# Side-chain requirements of a minibinder against a Paenibacillus GerMN domain-containing protein

A site made mostly of loops offers a binder an awkward mixture of exposed backbone, charged side chains and scattered hydrophobic surface. Each polar group that the binder covers loses contact with water and needs a new partner. This problem was examined for a 94-residue minibinder against a GerMN domain-containing protein from Paenibacillus. All structures and effects on binding were computed, not measured.

Target sequence: MKRSFGYKHIVVGVAVALALTGCANAKTKTDPAPSGTTHGAKPNDGAPAAKQLTIKTYYADDNLDKLIEREATITFASDSDKYKAALNALKTSPDASLSSLSKGIDYRSAAFKDGQVVVDLAIAAEGRLGSPGEQLLVESIRKSLFQFAEVQSIDVLVEGKQTESLMGHVSLPHPIKRN

Starting binder sequence: GKEYLVSYMKNKKGKIKDFQIFDKETKKPVLPDTPAKLSKDKKTLTIKADKDKALSILKKGDKFTVVFDGKEFIFTLEKIEDKGKNVLLKLKEN

Structure prediction before any mutation:
Amino acid sequence: MKRSFGYKHIVVGVAVALALTGCANAKTKTDPAPSGTTHGAKPNDGAPAAKQLTIKTYYADDNLDKLIEREATITFASDSDKYKAALNALKTSPDASLSSLSKGIDYRSAAFKDGQVVVDLAIAAEGRLGSPGEQLLVESIRKSLFQFAEVQSIDVLVEGKQTESLMGHVSLPHPIKRN
Amino acid sequence: GKEYLVSYMKNKKGKIKDFQIFDKETKKPVLPDTPAKLSKDKKTLTIKADKDKALSILKKGDKFTVVFDGKEFIFTLEKIEDKGKNVLLKLKEN
Repeated sequence: MKRSFGYKHIVVGVAVALALTGCANAKTKTDPAPSGTTHGAKPNDGAPAAKQLTIKTYYADDNLDKLIEREATITFASDSDKYKAALNALKTSPDASLSSLSKGIDYRSAAFKDGQVVVDLAIAAEGRLGSPGEQLLVESIRKSLFQFAEVQSIDVLVEGKQTESLMGHVSLPHPIKRN
Repeated sequence: GKEYLVSYMKNKKGKIKDFQIFDKETKKPVLPDTPAKLSKDKKTLTIKADKDKALSILKKGDKFTVVFDGKEFIFTLEKIEDKGKNVLLKLKEN
């Protein structure tokens, strides 16, 4: 690696993007094919078809001034999994000119109940951001989840606990309300 | 000395952005956003900080964990240069 890291340069997300498509491994999509499945023969069984949805995703511009919107197709098993899938899409920028604010974030869960998504996340040491980055990270989570009309509020927990901020710079409401 | 974590981002031109020093135990930032430069050989990190705040918190011998290319490196604060309102903190990789 020619550049030092902050976590952005390694994140240019080569391996993660491939894993997010879920296509390279035992979780590959199934094509319609008749088969009496005997082993992990790919396109020929009745394995549950993954659901797909085109969503908006958000990454920082080169100067950390604002979020830039992109579209991505996410894949998930059930409707309840789409929120975590949407957050995971933030971890890998599709464009070398844009930076992921979530690269060093582990989105452990994103559970929807009664109009609220409760996100539980962990932050790697190299995933910690300064004030501009933290502001954009919180905004990216907000925009990503509020694009789903059923979401009325978001509560973001750090390793299961409500905290005053994600990383010490920006007040984190519990919950984050729509507008 | 005490142990800290360092995080930062780089833009396309290689300039360090969003540089922060965090207390390793509490995970809270210890200084406001500070300009920093990494030497070409990646062995020296120079940080410009407010003198009063930096000296109240940091001292020679303090250790800083920095991540390059997915690997952790330890830098030690070896020199503090007084520049009036500010100090330059010179950190050397162990």

In the starting model, most contacts came from binder strands 1 and 2 and their neighboring loops. These faced target D62 and L64, the stretch from R128 to G133, and G168 and H169. Each variant was built on the running best and compared with it, and all substitutions were in the binder.

## Strands 1 and 5

When introduced into the starting binder, Y8F/K10L/V66R/F68I greatly improved predicted binding. On strand 1, Y8 had rested against target G6, whereas F8 had no persistent partner; L10 grazed target D62, where K10 had made no lasting contact. On strand 5, position 66 remained without a partner, and position 68 exchanged a marginal contact with target F5 for one with E126.

The binder also shifted on the target. Its N11 gained a hydrogen bond to target N63, its F22 reached target H169, and its D69 formed a salt bridge with target K103. The benefit may have come through these indirect gains, but no single substitution could be credited. All four were carried forward.

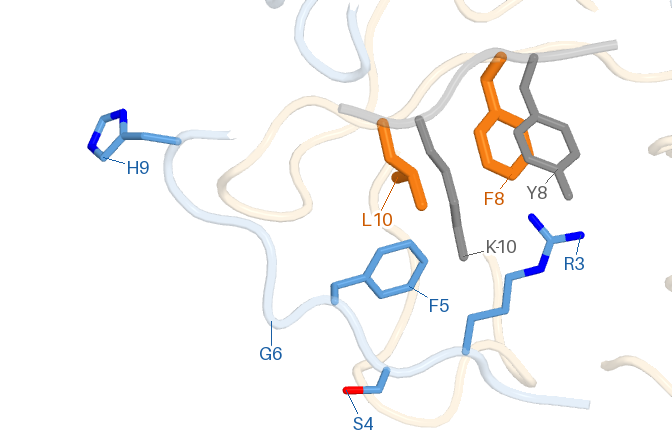
Y8F and K10L are shown with target R3, S4, F5, G6 and H9, with old side chains in gray, new ones in orange and target residues in blue. Here and below, any dashes link polar atoms that lie close in one sampled model; some don't hold up in repeat predictions, and the text doesn't count them.

## The loop at position 29 and strand 2

With P29T introduced, the predicted verdict for binding was impairment. The loop proline had lain against target G168 and H169, while threonine kept only H169. Binder Q20 and F22 also lost their packing against that histidine, and binder K27 left target R128. The proline ring probably helped to keep this region seated.

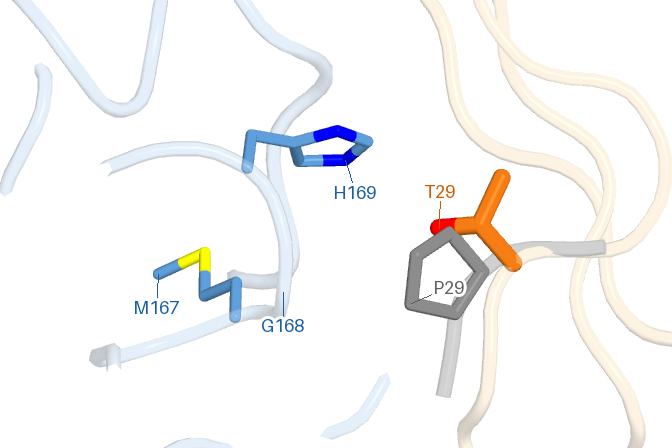
P29T is shown with target M167, G168 and H169.

For the binder carrying D18N, modelled association was strongly disfavored relative to the running best. On strand 2, D18 had contacted target L64 and G130 and hydrogen-bonded to the backbone of G130 and G133. Asparagine kept all of this and added target L129, so the contacts did not explain the loss. Charge might have: target S131 to G133 begin a helix, where exposed backbone NH groups generally favor a carboxylate over a neutral amide.

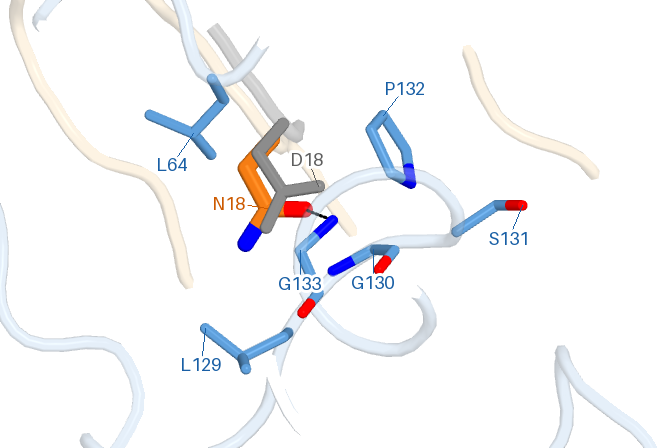
D18N is shown with target L64 and L129 to G133.

The model output for P29H was severely impaired binding. Histidine retained the contacts with target G168 and H169, added packing against M167, and hydrogen-bonded to H169 and the M167 backbone. Binder D18 gained target L129, but binder F22 lost target H169, K27 lost target R128, and D33 lost its hydrogen bond to the target S131 backbone. Like threonine, histidine disturbed its neighbors, suggesting that the shape and rigidity of proline mattered more than extra hydrogen bonds.

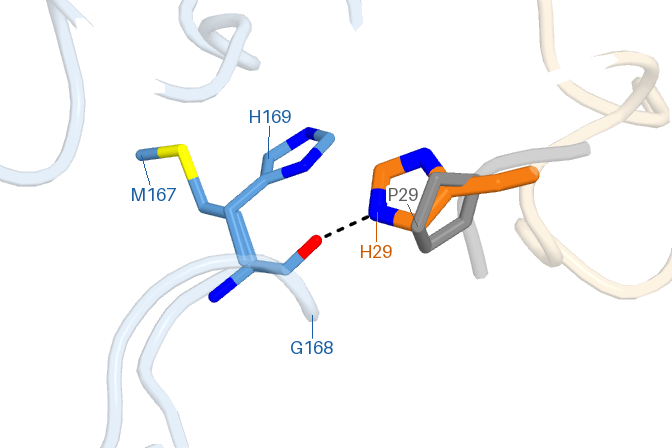
P29H is shown with target M167, G168 and H169.

## Around target L64

For M9V/D18L/K27E/D41Q, the predicted outcome was a large loss of affinity. The variant could not be placed reliably on the target, so its contacts were unknown. Previously, binder M9 and D18 had shared target L64, K27 had lain along target R128, and loop residue D41 had lacked a stable partner. Losing the D18 carboxylate was a plausible cause, although it was not isolated here.

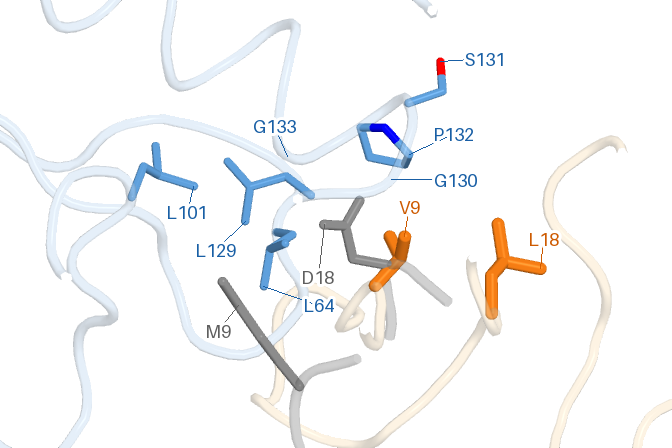
D18L and M9V are overlaid on the earlier pose, with target L64, L101 and L129 to G133.

Introducing M9F left predicted binding about the same. The phenylalanine on strand 1 kept methionine's contact with target L64 and extended to S99 and L129, while binder D33 lost its packing and hydrogen bond with target S131. The position appeared to accept a larger hydrophobic group without profiting from it, and M9 was retained.

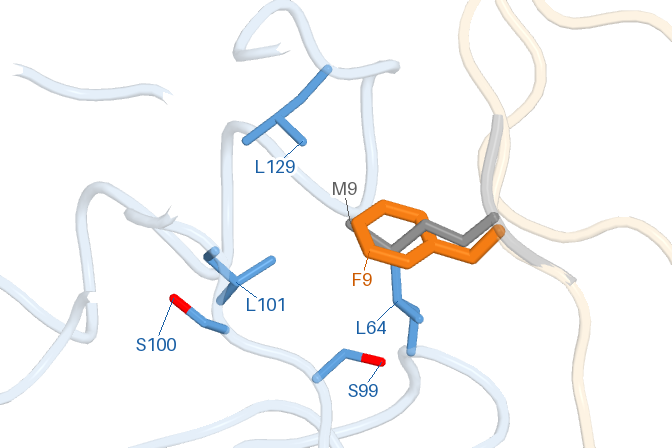
M9F is shown with target L64, S99, S100, L101 and L129.

When D18R/Q20A/K27N/D41E was introduced, the computed verdict was severe impairment, and no dependable complex emerged. Arginine reversed the charge that had faced the start of the target helix. Alanine removed the strand 2 amide that had hydrogen-bonded to target H169, and asparagine shortened the side chain beside target R128. The result agreed with a need for aspartate at position 18, though the other substitutions may have contributed.

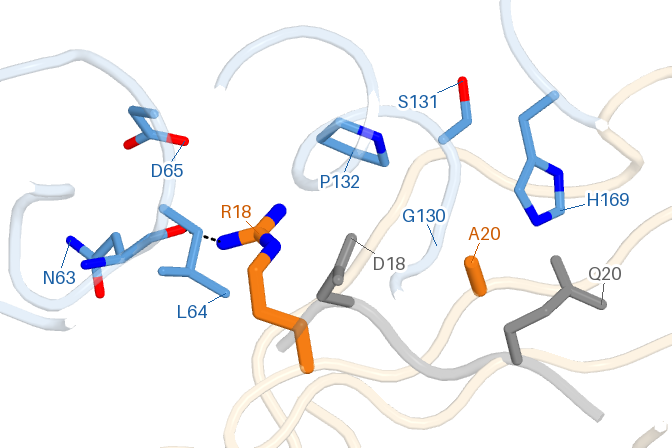
D18R and Q20A are shown with target N63 to D65, G130 to P132 and H169.

## The loops at positions 11 and 69 and the nearby strands

With L10K/N11T/F22I/K42G, predicted association was much less favorable than for the running best. Restoring K10 preserved a faint contact with target D62, and loop position 42 had no lasting partner before or after. T11 still met target D62 but lacked the hydrogen bond to N63. On strand 2, F22 had spanned target R128, L129 and H169, whereas isoleucine reached only R128.

Elsewhere, binder K12 gained target S97, and binder Q20 and K27 gained hydrogen bonds to target L129 and R128, respectively. Q20 stopped packing against target H169, and binder D33 left target S131. The missing ring and the lost N63 bond were both candidate explanations.

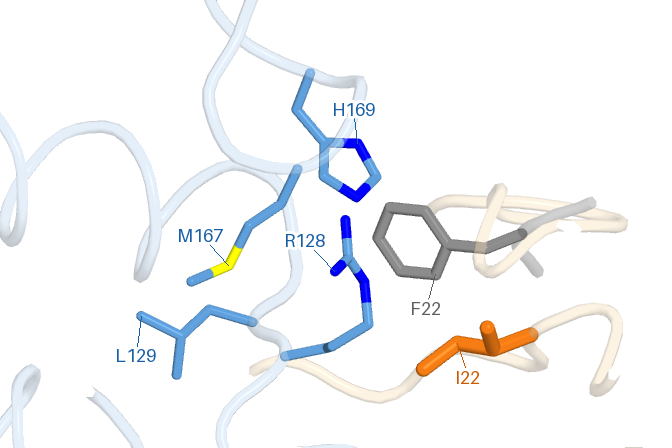
F22I is shown with target R128, L129, M167 and H169.

Modelling N11Y/K17N/Q20S/D69W returned greatly impaired binding, with no trustworthy placement. In the running best, binder N11 and K17 had both engaged target N63, and Q20 had met target G130 and H169. Binder D69 had paired with target K103 and made a backbone hydrogen bond to E126. Tryptophan could not supply that salt bridge, but the four effects were inseparable.

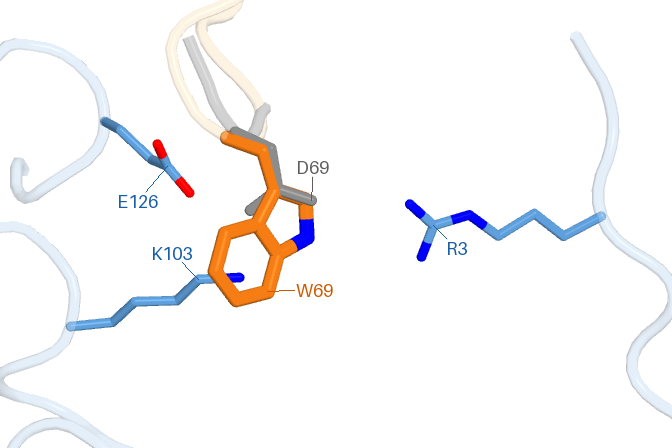
D69W is overlaid on the earlier pose, with target R3, K103 and E126.

The prediction for L10M/N11Q/F22R/V67M was a large drop in affinity, and the bound geometry was uncertain. Binder L10 and N11 had bordered target D62, and V67 on strand 5 had rested against target E126. Glutamine lengthened the amide that had bonded to target N63, while arginine put a positive charge at a position facing target R128. Either could have been costly.

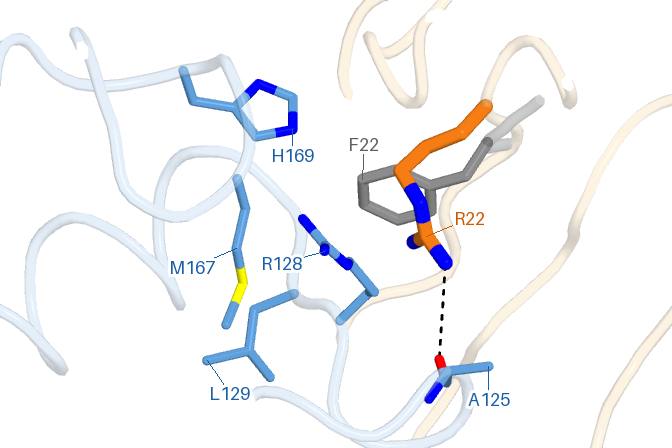
F22R is shown with target A125, R128, L129, M167 and H169.

Placed in the running best, N11E/Q20I/I68V/D69E sharply impaired predicted binding and left the complex unresolved. N11E added an acid where the binder had met acidic target D62, and Q20I removed a hydrogen-bonding partner of target H169. I68V trimmed a residue that had only brushed target E126, and D69E lengthened the partner of target K103. Charge repulsion and poorer polar pairing were possible causes.

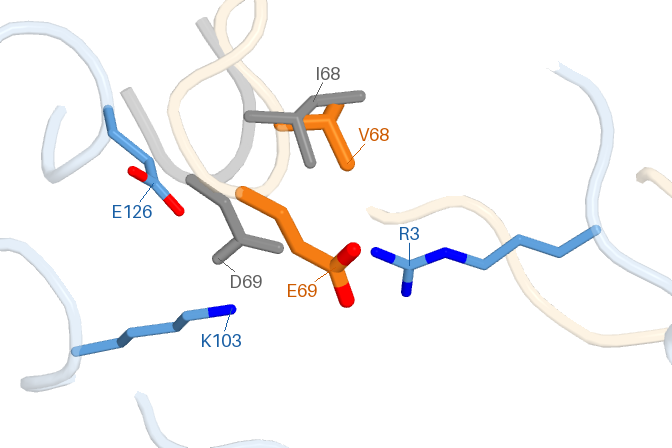
D69E and I68V are overlaid on the earlier pose, with target R3, K103 and E126.

With S7M/D18N/K40A/D69N, the modelled verdict was severe impairment, without a credible binding arrangement. S7 on strand 1 had hydrogen-bonded to the target R128 backbone, while loop residue K40 had made no consistent contact. The two asparagines removed the charges facing the target helix and target K103. D18N alone had already been very damaging, so this variant said little about the other positions.

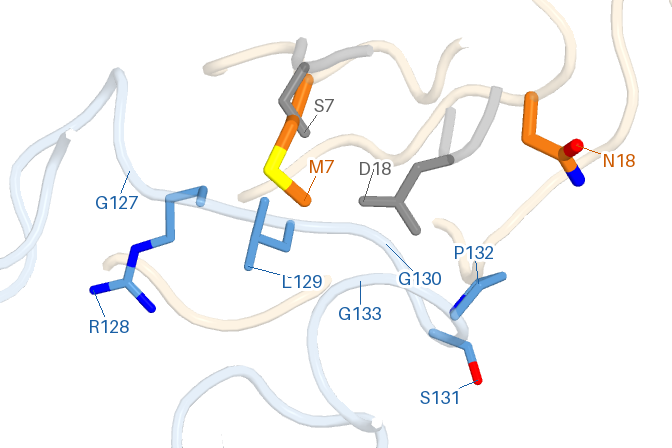
D18N and S7M are overlaid on the earlier pose, with target G127 to G133.

## Strand 2 and the surface from target R128 to G133 and H169

For the binder carrying F22R alone, predicted association was disfavored relative to the running best. In place of the ring's packing across target R128, L129 and H169, arginine lay against R128 and M167 and hydrogen-bonded to H169 and the backbones of L129 and M167. Binder Q20 traded target H169 for L129, and binder D33 lost its bond to target S131. The new positive charge sat close to target R128, and repulsion may have outweighed the added bonds.

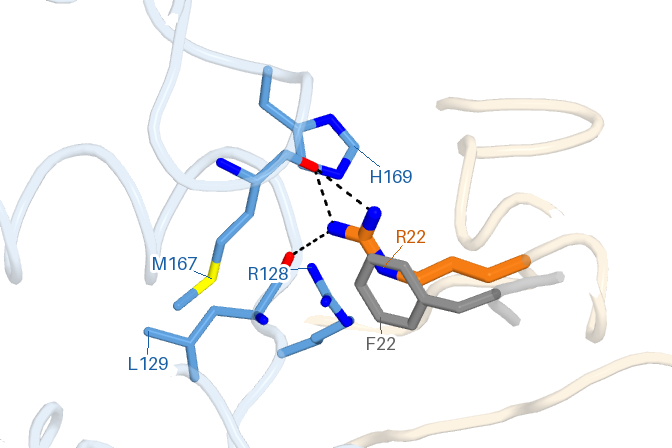
F22R is shown with target R128, L129, M167 and H169.

For D18Y, the model gave greatly impaired binding and no reliable pose. A bulky ring replaced the small carboxylate that had bonded to the backbone of target G130 and G133. Together with D18N, this suggested that hydrogen-bonding ability was insufficient here without the negative charge.

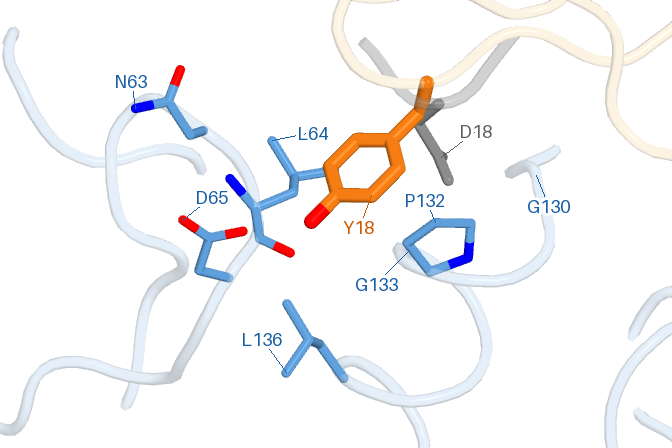
D18Y is overlaid on the earlier pose, with target N63 to D65, G130, P132, G133 and L136.

For Q20S, the predicted outcome was a gain of affinity. Glutamine had packed against target G130 and H169 and hydrogen-bonded to the histidine; serine kept only the hydrogen bond. Binder K27 gained a backbone hydrogen bond to target R128, while binder D33 lost target S131. The shorter side chain may have supplied the useful bond with less crowding and less flexibility to surrender. Q20S was carried forward, and its result suggested that the loss with N11Y/K17N/Q20S/D69W arose from the other substitutions or from the combination.

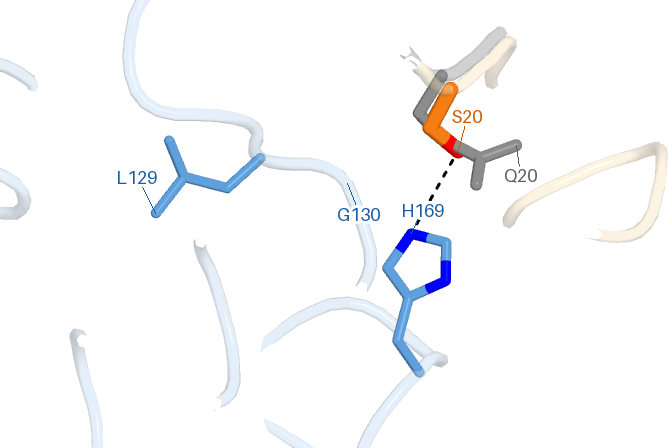
Q20S is shown with target L129, G130 and H169.

When introduced into this new running best, L5E/N11A/F19L/F22I greatly impaired predicted binding, and its contacts could not be assigned. Binder L5 on strand 1 and F19 on strand 2 had only skimmed target A125 and G130, respectively, so changing them may have affected the binder's own fold. Alanine removed the amide bonded to target N63, and isoleucine replaced the ring against target R128. Their separate costs remained unknown.

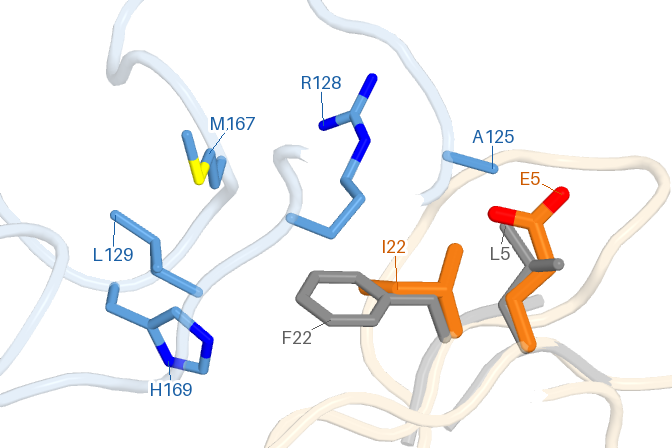
F22I and L5E are overlaid on the earlier pose, with target A125, R128, L129, M167 and H169.

## The interface as a whole

The best design overall carried Y8F/K10L/Q20S/V66R/F68I and ranked far above the start in predicted binding.

Final binder sequence: GKEYLVSFMLNKKGKIKDFSIFDKETKKPVLPDTPAKLSKDKKTLTIKADKDKALSILKKGDKFTRVIDGKEFIFTLEKIEDKGKNVLLKLKEN

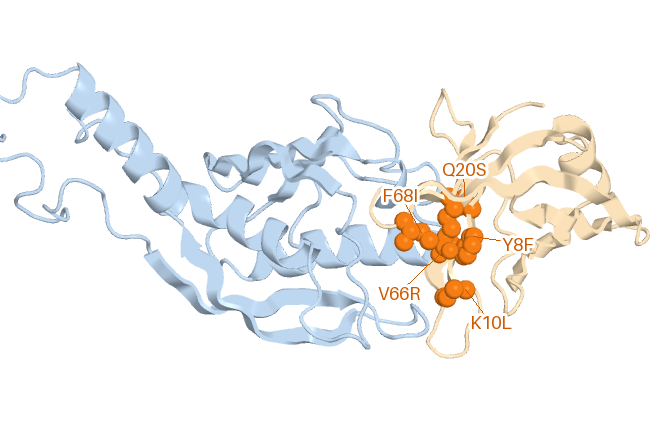
The final complex is shown with the target in pale blue, the binder in pale orange and the side chains that differ from the start as orange spheres.

The predictions favored an interface centered on strand 2: aspartate at binder position 18 against the backbone of target G130 and G133, a small hydrogen-bonding serine at 20 for target H169, and an uncharged aromatic ring at 22 against target R128. Proline was preferred at 29, beside target M167 to H169, and either methionine or phenylalanine served at 9 against target L64.

With less certainty, because these positions changed only in combinations, the predictions favored keeping binder S7 for the target R128 backbone, N11 for target N63, K27 along target R128 and D69 for target K103. They argued against neutralizing or enlarging D18, replacing P29, or putting arginine at 22, even when the replacement made additional contacts.